# Fitting a nanobody to the sheet face of ribosomal protein L5

The nanobody covered a mostly β-stranded surface of Lactococcus ribosomal protein L5, where aromatic and aliphatic side chains lay among charged residues and neighboring loops. All structures and outcomes here came from model predictions, not experiments.

Target: MIKIPINATKLLGSKVTVDKTIEPVAKTSTESGYTKYRATSPLQPQGFELRVPNGKGAKPTRRQEVVLTDVTVAYVRNRTPKGKYSQEYVVYAEALKLA

Starting nanobody: EVQLVESGGGLVQPGGSLTLSCAASGFSVSTNNMAWYRQAPGKKRELVAGILLGDVPIYDDSVKGRFTISRDNAKNSVYLQMNSLRAEDTAVYYCARTRLYGSGSGDNVWGQGTLVTVSS

A model of the two together, with the target as the first chain:
Amino acid sequence: MIKIPINATKLLGSKVTVDKTIEPVAKTSTESGYTKYRATSPLQPQGFELRVPNGKGAKPTRRQEVVLTDVTVAYVRNRTPKGKYSQEYVVYAEALKLA
Amino acid sequence: EVQLVESGGGLVQPGGSLTLSCAASGFSVSTNNMAWYRQAPGKKRELVAGILLGDVPIYDDSVKGRFTISRDNAKNSVYLQMNSLRAEDTAVYYCARTRLYGSGSGDNVWGQGTLVTVSS
């Protein structure tokens, strides 16, 4: 999976709100562990999943404005057990701070 | 009414080039994530290239280095420049307005498609 750096303000706008924490994901042999958040932003008002490495940020409360460090995007193609593909642009940040 | 109209498809020889165009109406390409997909006979519709806000292009590995996605905000249009075409690039190509993962309602807006045939 290739993560591509992107200008956070141009993709998301000036503010990102974490609406809630979804779940932590444990590390695997091929990928570091991360926590999934549901977030919204001025340019993505429909919402998106935000992935941040475990231990790399403050713990936002519900509906908390945050500042993201080193935003990247990856296109993820997942094969299901039935051989179907799921295609998704997923947002990552290296760290998360409370605004 | 939200609408996407693709054009520029046709018959081309292997190694040739084509430019696909996608004219948008009812919304602005400058404030949306846009993509090109393709569907070959008997296959699922798959991503070819995307251009997200922030003007970062993202390509499927099969087209990287040969295809270029771009947009022209003044013409409210998105383009796909296709070079070094191969037989496996034969498909119906669709323009789409797309969203980031986790939006909850995730439906793309699709055009009607334009056929590209790469054949000797």

Numbering runs sequentially along each chain, without an antibody scheme. Initially, binder L47, L52, I58 and T98 gathered around target Y89, while CDR3 reached target F48 and E49. Each design was made from the running best.

## CDR1 and the strand contacts

With N33E included, the binder was predicted to fall far short of the starting design. CDR1 residue N33 had only grazed target L11 and Q44, and the variant could not be placed reliably. A negative charge may have been costly beside that partly hydrophobic patch.

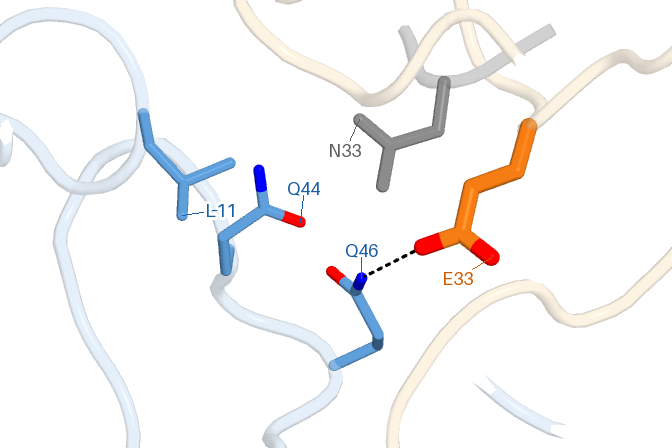
N33E near target L11, Q44 and Q46, with the old side chain gray, the new one orange and target residues blue. Only one of the repeated predictions is pictured each time, with dashes for its possible hydrogen bonds; the discussion ignores those that don't recur across predictions.

The binder was next modified through I58N and Y101K, and its predicted affinity rose. In CDR2, N58 still lay against target I4 and Y89 but added a hydrogen bond to Y89. In CDR3, K101 kept the backbone hydrogen bonds to target E49 and Y89 and the packing against E49, E88 and V90. Lysine plausibly suited those glutamates, though the benefit could not be assigned to either edit alone. Binder R99 and S103 stopped packing against target Q46. Both edits were carried forward.

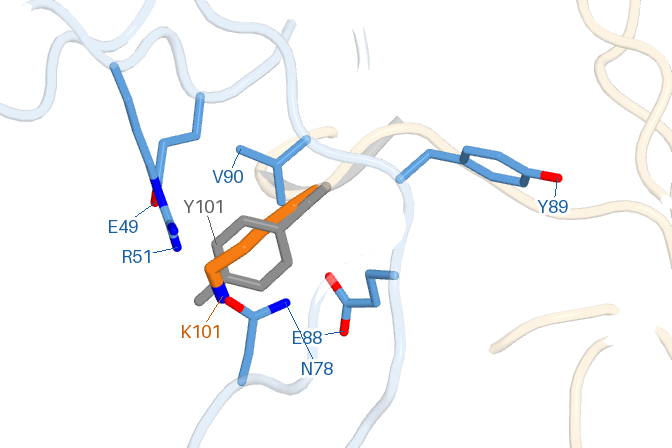
Y101K among target E49, E88, Y89 and V90.

Between the running best and the N58D/G102R variant, the better predicted binder was the running best, by far. D58 kept the asparagine's contacts, while R102 pressed against target Q46 and G47, which glycine had only skimmed. The contacts did not explain the loss, although burying a carboxylate or giving up glycine's flexibility could have contributed.

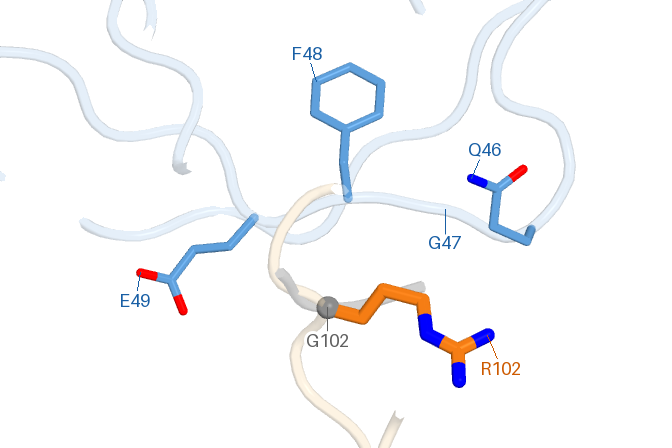
G102R beside target Q46, G47, F48 and E49.

For R99G with K101Y, expected affinity went down. Binder position 99 made little contact either way. The restored tyrosine kept the backbone bonds and even reached target N78, but the edits together removed two positive charges from a loop near target E49 and E88, a possible cause.

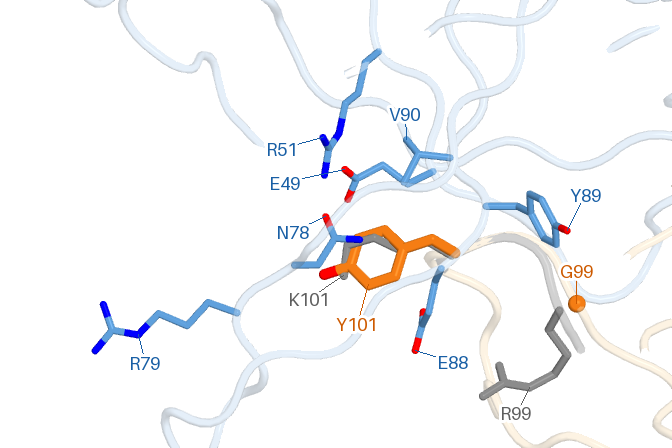
R99G and K101Y with target E49, N78, E88 and Y89.

The K101F variant's predicted affinity was far lower than the running best's, and no dependable binding arrangement emerged. Since tyrosine had fitted here, ring size alone seemed an unlikely cause. The acidic surroundings may have required a polar tip, which phenylalanine lacks.

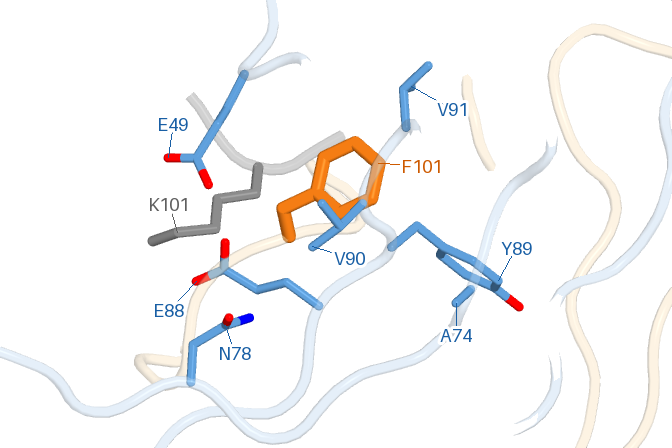
K101F overlaid on the earlier pose, with target E49, E88, Y89 and V90.

## CDR2 and the hydrophobic patch

Carrying L52V and L53H, the binder was expected to underperform the running best badly. Binder L52 had rested on target V73 and Y89, and L53 on target L43, but the variant's placement was uncertain. Shortening one leucine and making the other polar probably weakened this hydrophobic cover.

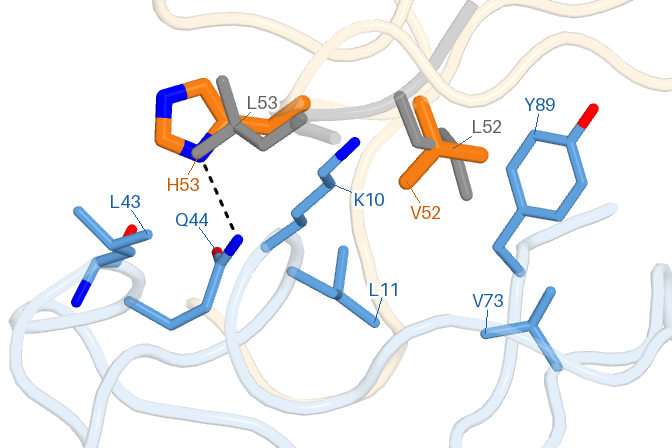
L52V and L53H near target L11, L43, V73 and Y89.

The same positions were changed through L52M and L53W, and modelled affinity fell. M52 kept target Y89 but traded V73 for L11, while W53 spread across target L43, Q44 and P45. Touching more surface did not help, perhaps because the leucines fitted more snugly.

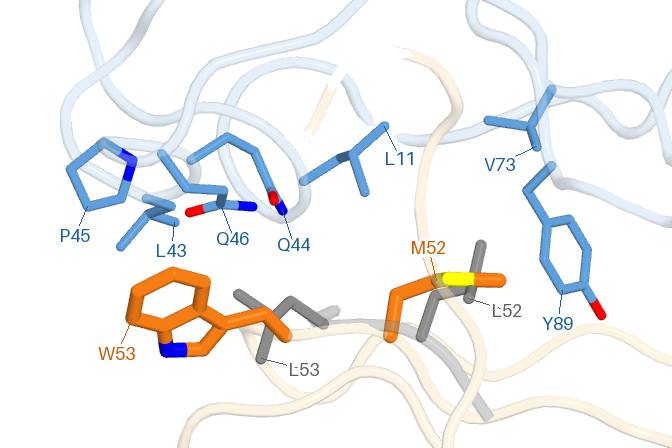
L52M and L53W with target L11, L43, Q44, P45 and Y89.

Of the running best and the G50F variant, the prediction strongly favored the running best. Binder G50 had scarcely met target Y89. The new ring reached target I4 and Y89, but binder N58 lost its hydrogen bond to Y89, suggesting that the two side chains competed for space.

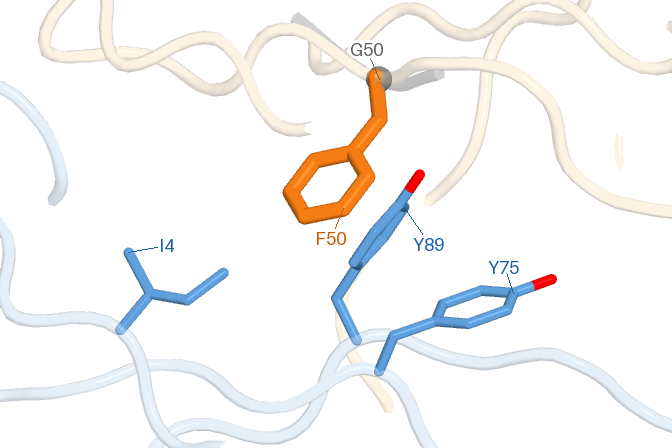
G50F beside target I4, Y75 and Y89.

## CDR3 and the neighboring strands

For S103W, predicted affinity went up. Serine had made only glancing contact with target Q46, G47 and F48, whereas tryptophan lay against K36, Y37 and R38 on another target strand. A broad indole can pack against aromatic rings and the long stems of basic side chains, which probably outweighed binder L52 losing contact with target V73. This edit joined the running best.

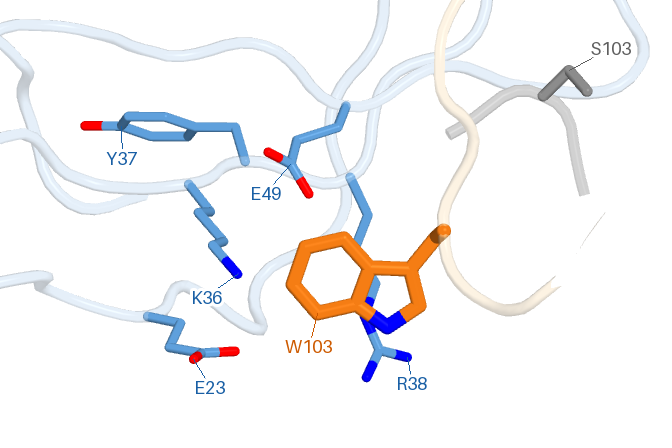
S103W with target K36, Y37 and R38, the old binder overlaid on the new pose.

K101F, now made alongside W103, gave far lower computed affinity than the running best and again no trustworthy pose. In this background binder K101 had formed a salt bridge with target E88, which phenylalanine could not replace.

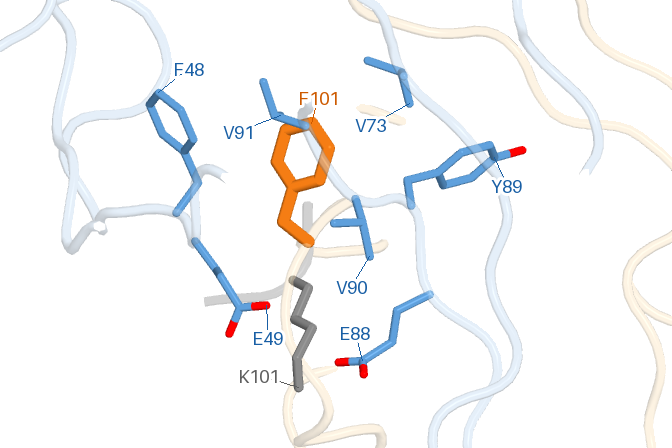
K101F overlaid on the earlier pose, near target F48, E49, E88 and Y89.

With L100Q in place, the binder was predicted to trail the running best by a wide margin. Leucine had nestled against target Q44, F48 and V91, and the variant found no convincing fit. An amide was probably a poor partner for that largely nonpolar site.

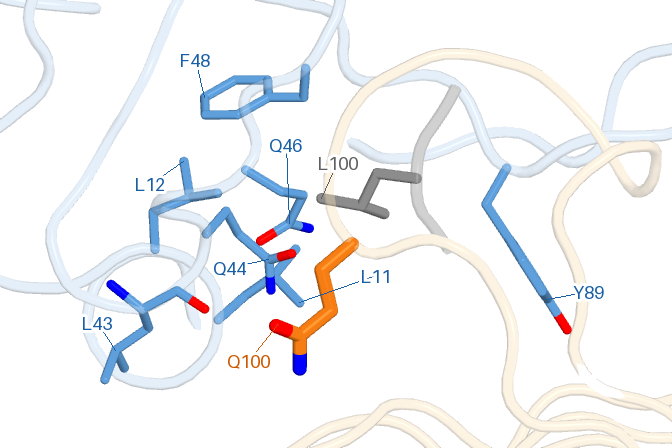
L100Q overlaid on the earlier pose, with target Q44, F48 and Y89.

## Around target Y89 and F48

The binder was then altered through N58L, and its expected affinity dropped sharply. L58 touched target I4, V73 and Y89, with a backbone hydrogen bond to Y89. Binder E46, L47 and G50 gained polar contacts, but T98 came off target Y89 and W103 off target K36. These mixed changes gave no clear explanation, though the result fitted a preference for asparagine here.

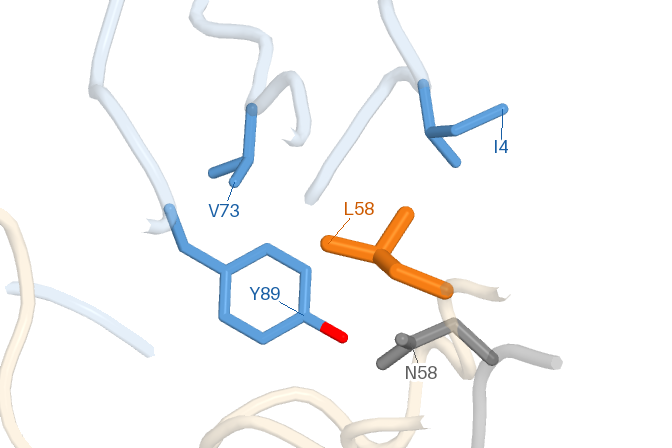
N58L against target I4, V73 and Y89.

Between the running best and the L100M variant, the running best was much the stronger predicted binder. Methionine kept target Q44 but exchanged F48 and V91 for V73 and Y89. Binder L52 gained contacts, and W103 traded target K36 for F48. Hydrophobicity alone seemed insufficient at position 100, where leucine's branched shape may have mattered.

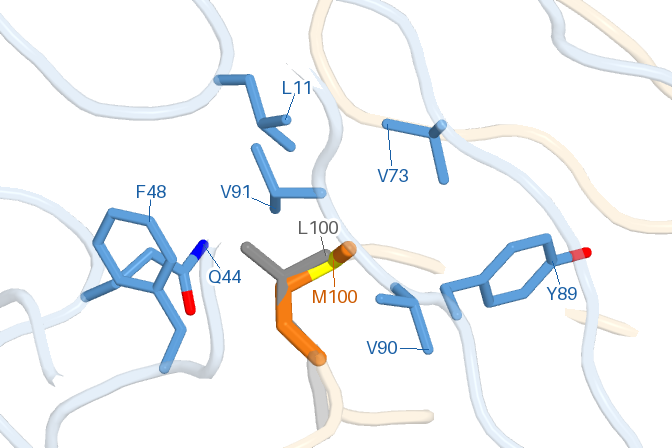
L100M among target Q44, F48, V73, Y89 and V91.

For G50R, computed affinity went steeply down, and the binder's position became uncertain. Glycine had sat just beside target Y89. Taken with the phenylalanine result, this suggested too little room for a large side chain, charged or not.

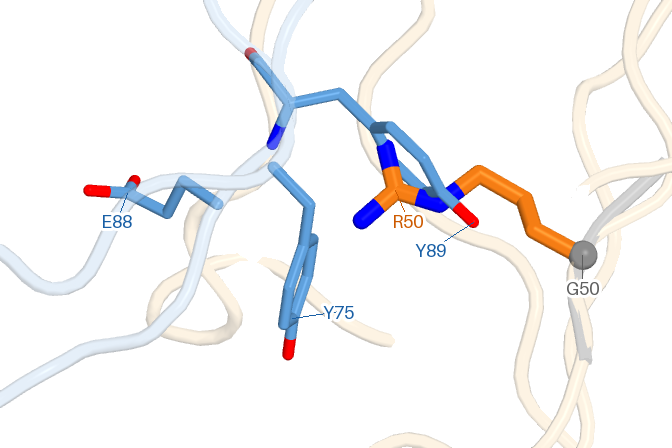
G50R overlaid on the earlier pose, with target Y75, E88 and Y89.

The L52G variant's modelled affinity was far below the running best's. Without leucine against target Y89, the binder shifted, leaving G52 faintly touching target R38. Binder N58 lost its packing with target I4 and Y89, as did T98 with Y89, so L52 appeared to help hold the whole interface in register.

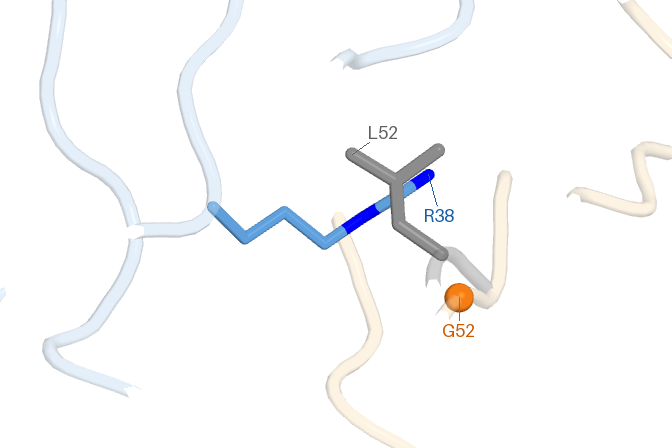
L52G with target R38, the old binder overlaid on the new pose.

With L100W and G102Y included, the binder was predicted to do far worse than the running best, and no reliable complex emerged. Tryptophan may have overfilled the leucine's site at target F48 and V91, or tyrosine may have crowded the loop where glycine had skirted target G47 to E49.

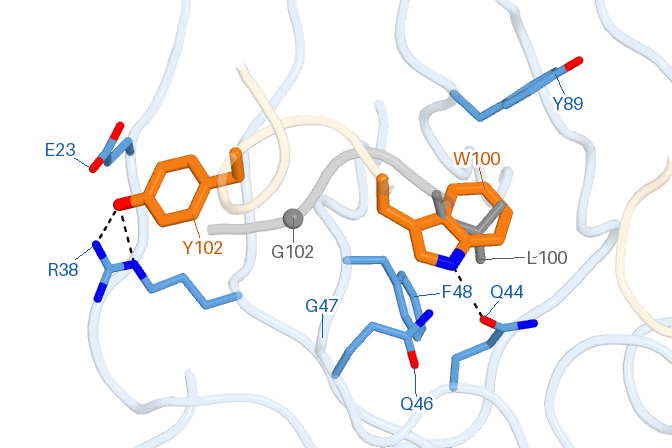
L100W and G102Y near target Q44, G47, F48 and Y89.

## What this surface asked of a binder

The best design overall carried I58N, Y101K and S103W. It was predicted to bind far better than the start, although its interface was modelled with only moderate confidence.

Final nanobody: EVQLVESGGGLVQPGGSLTLSCAASGFSVSTNNMAWYRQAPGKKRELVAGILLGDVPNYDDSVKGRFTISRDNAKNSVYLQMNSLRAEDTAVYYCARTRLKGWGSGDNVWGQGTLVTVSS

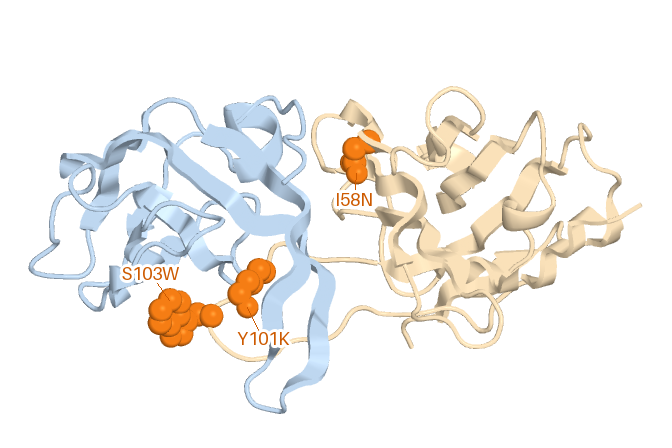
The final complex, with the target pale blue, the binder pale orange and side chains that differ from the start as orange spheres.

The predictions favored surrounding target Y89 with binder L47, L52 and T98, plus a neutral, hydrogen-bonding asparagine at 58, with L53 covering nearby hydrophobic surface. In CDR3, they favored leucine at 100 against target F48 and V91, lysine at 101 combining backbone bonds with a salt bridge to target E88, and tryptophan at 103 across target K36 to R38.

They disfavored an acid at binder position 33, bulk at 50, a missing side chain at 52, leucine at 58, glutamine or methionine at 100, and phenylalanine at 101. Glycine remained the safer choice at 102, though its replacements were only tried alongside other edits.